Our target was the large ribosomal subunit protein uL24 from Chlamydia, possibly just one domain of it: MKRRICVGDTVYILAGNDKGKQGKVLSYLKQQNKVVVEGINVRTKNIKRTQENPKGKRISIEAPIHISNVCLSINGARAKLSVKNAEKGRELWNTTADGTSSLYRLVKGKKG

Our starting binder was this nanobody: DVQLVESGGGLVQPGGSLRLSCAASGRISSDYYMGWFRQAPGKEREFIGAIELRHPIRYYALSEKGRFTISRDNSKNTLYLQMNSLRPEDTAVYYCAAFKRIDDFSSKVAYWGQGTLVTVSS

Predicted complex (target, then binder):
């Protein structure tokens, strides 16, 4: 349920150099289907010398990653989400390994 | 016309923490970055880090990785710099800036704040 990822969620990284790590979603780039995850996909870039930065500098970037490479994590575990339709909208429910289900998030319905 | 006003500077002991704020008056285009620079006495101004306004991608100078955190409150049009594990070498005037490109600052810094002094006593 990748389109159910919201800013503030914790996600588990499924692929790439950060596979197996978890992090908080800082931004969701809907047009690109990418997320920025705290501490994840950190890349190094050199900033060239300028009059205002005459020595140059190396920087790190928390670069966006595609949502296909993440899944929701709840309490350190990969989420097992289900959807229930309720009067106030759709509810996302998480089921833990012991079979206990709890409400994770209410998603607004179309009319209200 | 945009004005940037820093606050939160002051005297702090080594190992301490300090949170700087930068309030923006007026609208800054979402195509911009907002970030922090600092200048110690007798030294050149140096980049600390920035955040992209449209999609909050964070950028940090490598020397400051892990100690400093940039965040933004969109509802208050305010940029923050959380500084932890402060050292005497962090003593400087800290400046907020708004600019168009992360990889070429000189011709694209649109707005500078007046600066806030941080002193870390040795």
């Amino acid at each position: 349920m990748k389109r159910r990822i919201c800013v503030g969620d914790t996600v588990y990284i499924l692929a790439g150099n950060d596979k197996g790590k978890q992090g908080k979603v800082l931004s969701y780039l809907k047009q690109q289907n990418k997320v920025v995850v705290e501490g994840i996909n950190v890349r190094t870039k050199n900033i060239k010398r300028t009059q205002e930065n005459p020595k140059g500098k190396r920087i790190s970037i928390e670069a966006p990653i595609h949502i296909s490479n993440v899944c929701l994590s709840i309490n350190g575990a990969r989420a097992k989400l289900s959807v229930k339709n309720a009067e106030k909208g759709r509810e996302l429910w998480n089921t833990t390994a012991d079979g206990t289900s709890s409400l994770y998030r209410l998603v607004k319905g179309k009319k209200g | 016309d945009v004005q940037l006003v820093e606050s939160g500077g002051g005297l702090v002991q080594p190992g301490g923490s300090l949170r700087l704020s930068c309030a923006a008056s007026g609208r800054i285009s979402s195509d911009y970055y907002m970030g922090w620079f600092r200048q110690a006495p007798g030294k050149e101004r140096e980049f600390i880090g920035a955040i992209e306004l449209r999609h909050p991608i964070r950028y940090y100078a490598l020397s400051e990785k892990g100690r400093f955190t940039i965040s933004r409150d969109n509802s208050k049009n305010t940029l923050y710099l959380q500084m932890n594990s402060l050292r005497p070498e962090d003593t400087a005037v800290y400046y907020c800036a708004a600019f168009k490109r992360i990889d070429d600052f000189s011709s694209k810094v649109a707005y500078w704040g007046q600066g806030t002094l941080v002193t870390v006593s040795s």

The site lay mostly on strands of the target. One stretch, from Lys57 to Glu62, offered backbone for hydrogen bonding along with the hydrophobic Ile59 and Ile61. Around it were the target's Leu26, Ser27, Leu29, Glu38, Lys45 and Ile47, and a loop carrying Glu52 and Asn53. Residues are numbered sequentially along each chain, without an antibody scheme.

Every structure and outcome here came from prediction, with no affinity ever measured. Each design was compared with its parent, the best design up to that point.

## Design 1: Arg58Asp

We began in the binder's CDR2, where Arg58 formed salt bridges with the target's Glu38 and Glu62 and a backbone hydrogen bond with Glu62. Bottom line on Arg58Asp: poorer predicted binding, so the parent stayed.

The variant could not be placed reliably on the target. Most likely, putting a negative charge beside those glutamates turned attraction into repulsion.

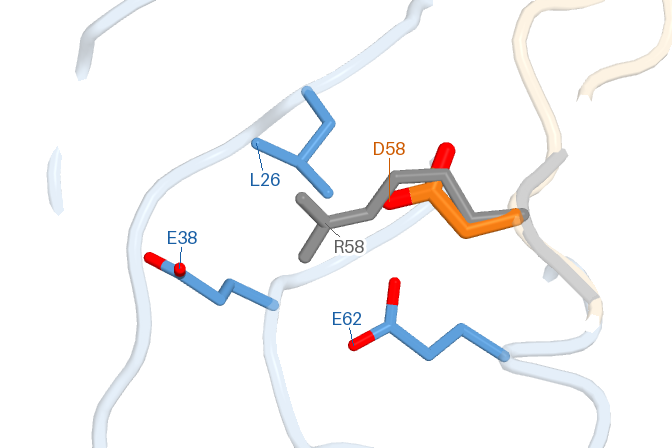
Arg58Asp laid onto the parent's pose, with the old side chain gray, the new one orange, and target Leu26, Glu38 and Glu62 blue. Here and below, any dashes link polar atoms that lie close in one sampled model; the description keeps to bonds found in a majority of the models.

## Design 2: Ser106Gly

Over in CDR3, Ser106 rested against the target's Glu52. Ser106Gly in the binder was expected to leave affinity for the target intact, and it was not carried forward.

Glycine made no lasting contact, while binder Phe105 picked up the target's Lys57. Perhaps the serine contributed little, or the new contact made up for it.

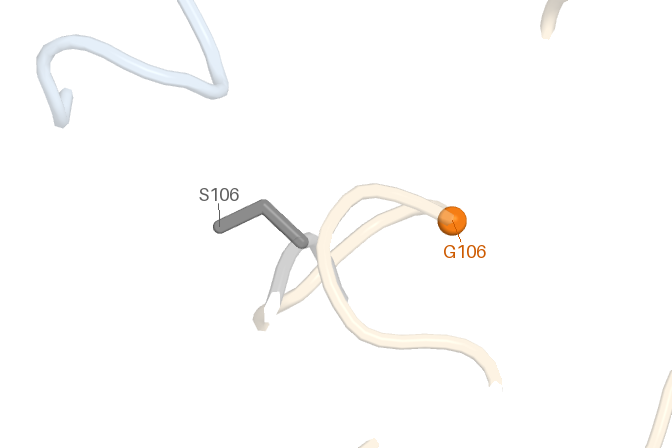
Ser106Gly, with the parent laid onto the new pose and no target residue near enough to draw.

## Design 3: Pro56Thr + Arg58Thr + Tyr59Asn + Asp103Leu

In the parent, Pro56 touched target Ser27, Arg58 held the target glutamates, Tyr59 lay on target Ile59 and Ile61, and Asp103 grazed target Ile47. These edits left the binder's modelled hold looser than the parent's, and all were dropped.

No dependable pose emerged. Losing the positive charge and the aromatic cover over the isoleucines could each have hurt, but we could not separate the effects.

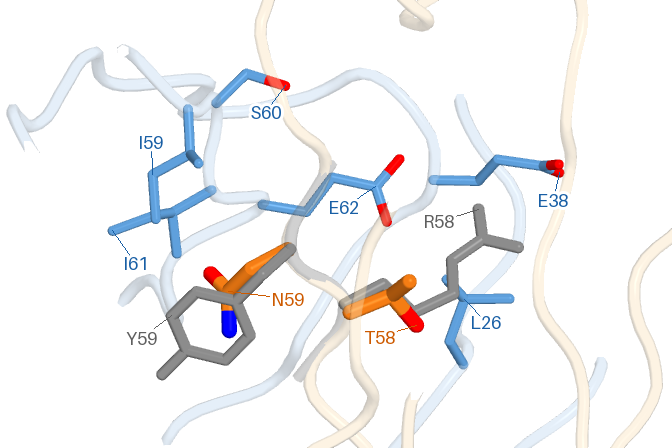
Arg58Thr + Tyr59Asn laid onto the parent's pose, near target Glu38, Ile59, Ile61 and Glu62.

## Design 4: Pro56His + Arg58His + Tyr59His + Phe105Leu

Here the same CDR2 residues became histidines, and binder Phe105, which sat against target Ile47, became leucine. Judged against the parent, this variant's predicted hold was looser, so it was set aside.

Its position on the target was uncertain. Histidine is shorter than arginine and mostly uncharged at neutral pH, so it was plausibly a poor partner for the glutamates, though the other edits may have shared the blame.

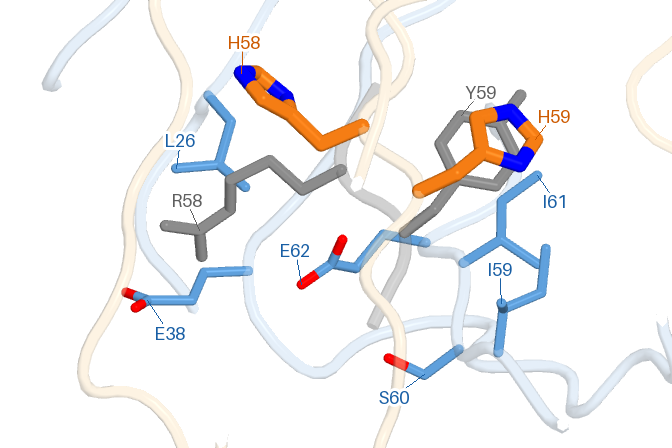
Arg58His + Tyr59His beside target Glu38, Ile59, Ile61 and Glu62.

## Design 5: Pro56Tyr

This time the only change was to binder Pro56, the CDR2 residue leaning on target Ser27. Due to Pro56Tyr, the modelled interaction was reinforced, and this design became the parent.

Tyrosine kept the contact with Ser27, and the neighbouring binder His55 gained a hydrogen bond to that serine involving the backbone. Proline restricts backbone shape, so replacing it may have let the loop settle while supplying a broader surface for packing.

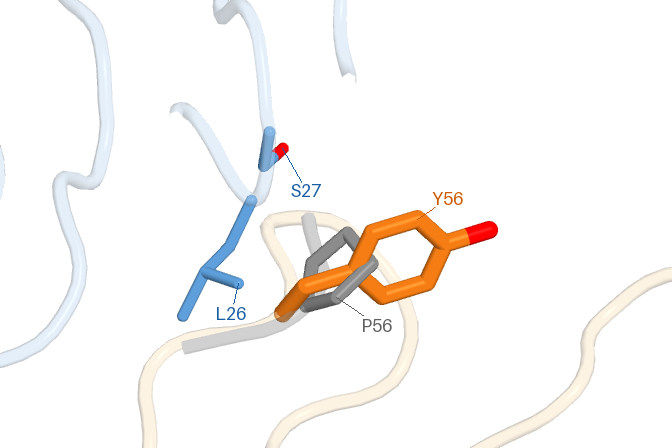
Pro56Tyr with target Leu26 and Ser27.

## Design 6: Tyr59Met

Further along CDR2, Tyr59 covered the target's Ile59 and Ile61. Bottom line on Tyr59Met: improved binding in the prediction, and a new parent.

Methionine covered the same isoleucines, and binder Tyr56 now reached target Leu26. A flexible, nonpolar side chain can mould itself around branched ones, which may have allowed the loop to sit more snugly.

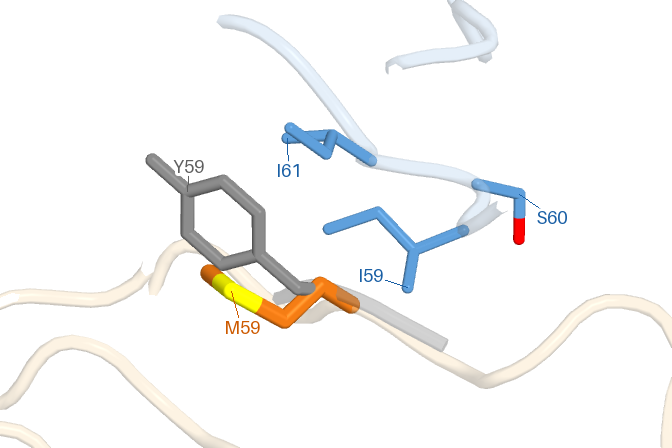
Tyr59Met with target Ile59, Ser60 and Ile61.

## Design 7: Ser106Phe

By now, Ser106 in CDR3 only brushed the target's Glu52 and Asn53. Ser106Phe was expected to leave affinity about where it was, so the parent kept its serine.

The ring did settle against target Asn53. A polar loop residue offers little hydrophobic surface, which could explain why the added contact brought no clear gain.

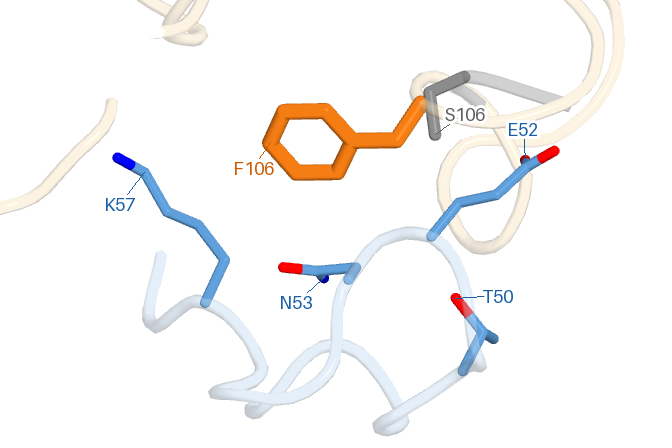
Ser106Phe among target Thr50, Glu52, Asn53 and Lys57.

## Design 8: Arg54Ser + Tyr56Gly + Arg58Lys + Asp103Tyr

Binder Arg54 and Asp103 made only glancing contact, with target Ser27 and Ile47 respectively. Binder Tyr56 rested on target Leu26, and binder Arg58 still bridged the target glutamates. Together, these edits left the predicted hold far looser than the parent's, and none was kept.

There was no trustworthy pose to inspect. Lysine preserved the charge but lacked arginine's reach and its broad hydrogen-bonding group. That may have mattered, as may the loss of the ring at binder position 56.

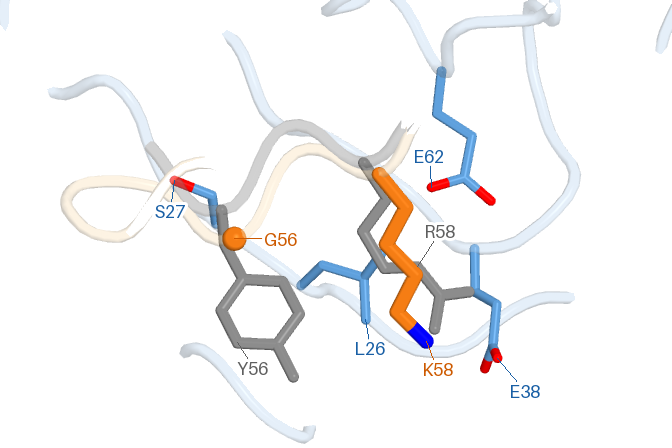
Tyr56Gly + Arg58Lys with target Leu26, Ser27, Glu38 and Glu62.

## Design 9: Tyr56Gly

One of those edits then appeared alone, removing the binder side chain that lay on target Leu26. Judged against the parent, the Tyr56Gly variant's computed hold was looser, so tyrosine stayed.

Glycine merely skimmed target Ser27. This suggested that freedom from proline was not the whole story at this position, and that the ring's packing, or its steadying of the loop, also counted.

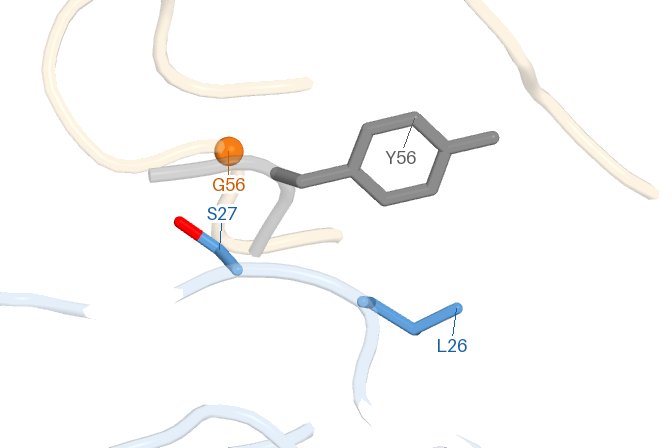
Tyr56Gly with target Leu26 and Ser27.

## Design 10: Tyr33Thr + Met59Tyr + Ser106Phe + Ser107Arg

Neither Tyr33 in CDR1 nor Ser107 in CDR3 had a regular partner on the target. Binder Met59 covered target Ile59 and Ile61, and binder Ser106 brushed target Glu52 and Asn53. Due to these edits, the predicted interaction was reinforced, and all of them passed into the new parent.

Binder Thr33 remained out of contact, and the restored Tyr59 covered the same isoleucines. Phe106 met target Asn53 and Lys57, while Arg107 lay against target Glu52. Binder Ile57 and Ile102 also gained contacts, with target Ile61 and Ile59 respectively. Meanwhile, the framework lost the salt bridge from Glu46 to target Lys57 and the backbone hydrogen bond from Leu62 to the target's own Arg58.

Broader packing by the loops seemed to outweigh those losses. No single edit could claim the gain: in earlier single changes, Phe106 had been neutral and methionine had beaten tyrosine at position 59.

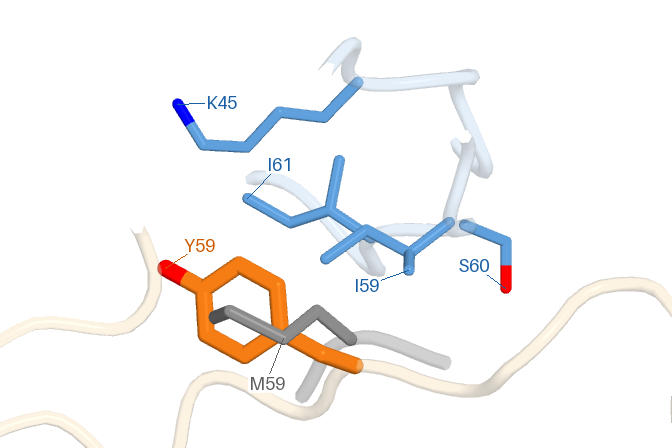
Met59Tyr with target Lys45, Ile59, Ser60 and Ile61.

## Design 11: Ala110Asp

Ala110, late in CDR3, had no consistent contact with the target. Bottom line on Ala110Asp: predicted binding was essentially unaffected, and the parent stood.

Aspartate found no partner either, so its charge probably sat in solvent.

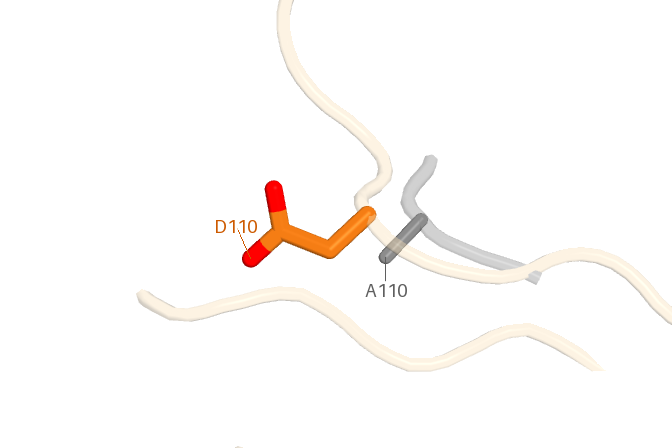
Ala110Asp, with no target residue close enough to show.

## Design 12: Tyr59Ile + Ile102Leu + Asp103Trp + Arg107Lys

In this parent, Tyr59 covered target Ile59 and Ile61, and Ile102 pressed on target Lys45 and Ile59. Binder Asp103 now formed a salt bridge with that lysine, and Arg107 lay on target Glu52. The combined edits were expected to lower affinity and were discarded.

Binder Ile59 retained the isoleucine contacts, and Trp103 spread over target Lys45, Ile47, Ile59 and Ile61, but the salt bridge was gone. Leu102 hardly reached target Ile61, and Lys107 only grazed target Glu52. Binder Leu62 regained its backbone bond to target Arg58 while slipping off Ile59 and Ser60, and Phe106 left target Lys57. The bulky tryptophan may have gained its contacts at its neighbours' expense.

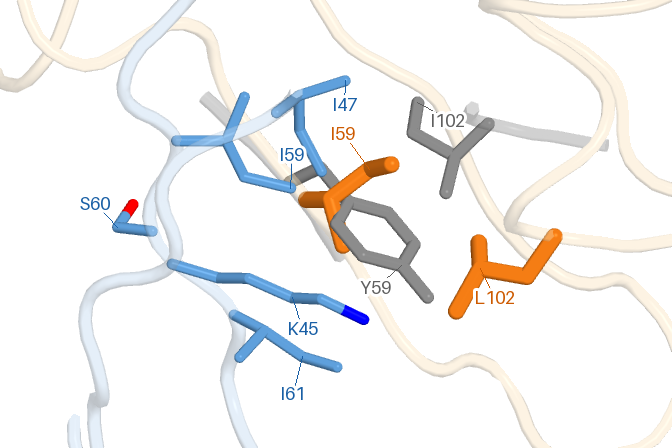
Tyr59Ile + Ile102Leu with target Lys45, Ile47, Ile59 and Ile61.

## Design 13: His55Ser

Back in CDR2, His55 hydrogen-bonded to target Ser27 and leaned on target Leu29. His55Ser left the modelled hold much as it was, and histidine was retained.

Serine kept the hydrogen bond but lost the leucine contact. Elsewhere, binder Tyr56 gained target Ser27, and Arg107 let go of target Glu52. The backbone bond apparently did not need a histidine ring.

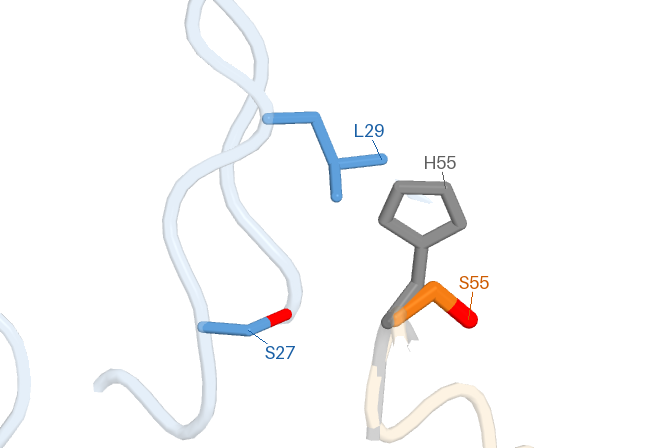
His55Ser with target Ser27 and Leu29.

## Design 14: Ser30Asp + Phe105Met

Ser30 in CDR1 had no stable contact, whereas Phe105 in CDR3 sat on target Ile47. Judged against the parent, this variant's predicted hold was firmer, and both edits were carried forward.

Binder Asp30 stayed off the interface, while Met105 touched both Ile47 and Lys57 of the target. Methionine's flexibility might have suited the space between the isoleucine and the lysine's hydrocarbon stem, although an indirect contribution from Asp30 could not be excluded.

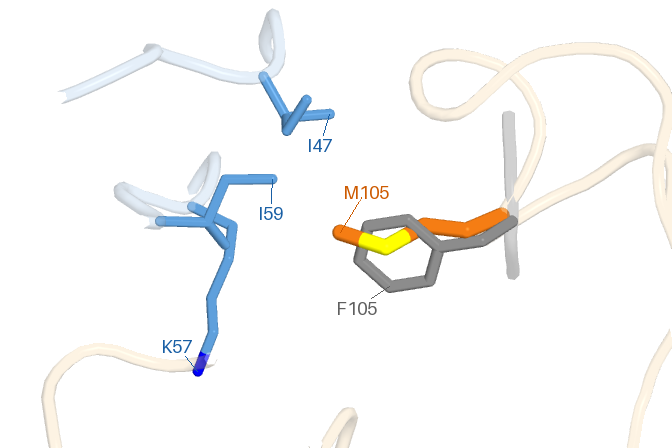
Phe105Met with target Ile47, Lys57 and Ile59.

## Design 15: Arg58Tyr + Asp103Trp

Both of these binder residues formed salt bridges, Arg58 with target Glu38 and Glu62, and Asp103 with target Lys45. Due to Arg58Tyr + Asp103Trp, the computed interaction was severely undermined, and the parent remained.

No convincing pose was found. Neutral aromatic rings probably could not replace the charge pairing, and their bulk may have added to the cost.

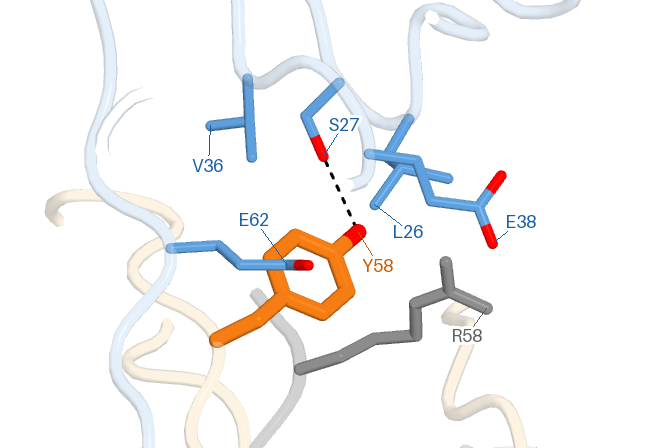
Arg58Tyr with target Leu26, Ser27, Val36, Glu38 and Glu62.

## Design 16: Asp103Glu + Phe106Asp

Binder Asp103 was paired with target Lys45, and Phe106 lay against target Ile47, Asn53 and Lys57. Bottom line on Asp103Glu + Phe106Asp: predicted binding was about the same, and neither edit was adopted.

Glu103 preserved the salt bridge, while Asp106 formed a new one with target Lys57. Charge pairing seemed roughly to repay the lost packing.

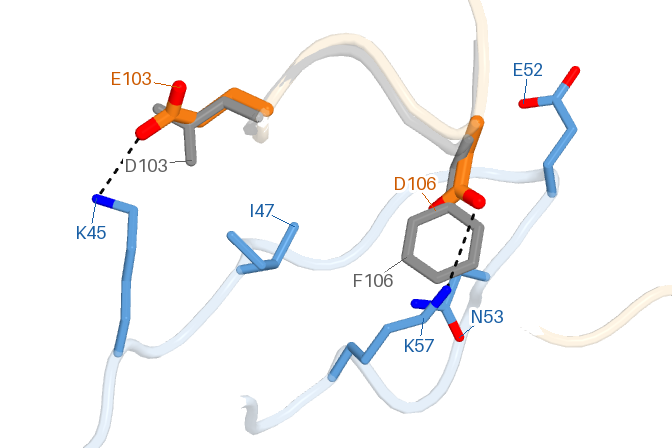
Asp103Glu + Phe106Asp with target Lys45, Ile47, Glu52, Asn53 and Lys57.

## The resulting binder

The best design overall came from Design 14: DVQLVESGGGLVQPGGSLRLSCAASGRISDDYTMGWFRQAPGKEREFIGAIELRHYIRYYALSEKGRFTISRDNSKNTLYLQMNSLRPEDTAVYYCAAFKRIDDMFRKVAYWGQGTLVTVSS

It differed from the start by Ser30Asp + Tyr33Thr + Pro56Tyr + Phe105Met + Ser106Phe + Ser107Arg. Its predicted binding was far better than the starting nanobody's, with moderate confidence in the modelled interface.

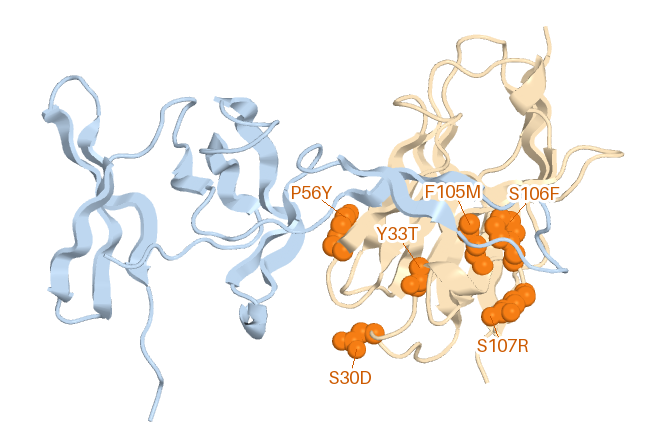
The whole final complex, with the target pale blue, the binder pale orange, and side chains that differ from the start as orange spheres.

So what did this target want? The predictions favored a binder that paired its backbone with the target strand, through binder Arg58 to target Glu62 and binder Tyr60 to target Ser60. They favored arginine at position 58, facing target Glu38 and Glu62. Every design that replaced it fared worse, although only aspartate was tried alone.

Around that anchor, they favored hydrophobic cover. Binder Tyr56 lay on target Leu26, and tyrosine or methionine at 59 covered target Ile59 and Ile61, with methionine ahead in the direct comparison. Binder Phe47, Ile57, Leu62 and Ile102 completed that patch. In CDR3, either acidic residue at 103 could pair with target Lys45, while Met105 and Arg107 arrived in favorable combinations. Binder positions 55, 106 and 110 tolerated the changes tried.

The predictions argued against a negative charge at binder position 58, against glycine at 56, and, on the evidence of combined edits, against trading salt bridges for aromatic bulk.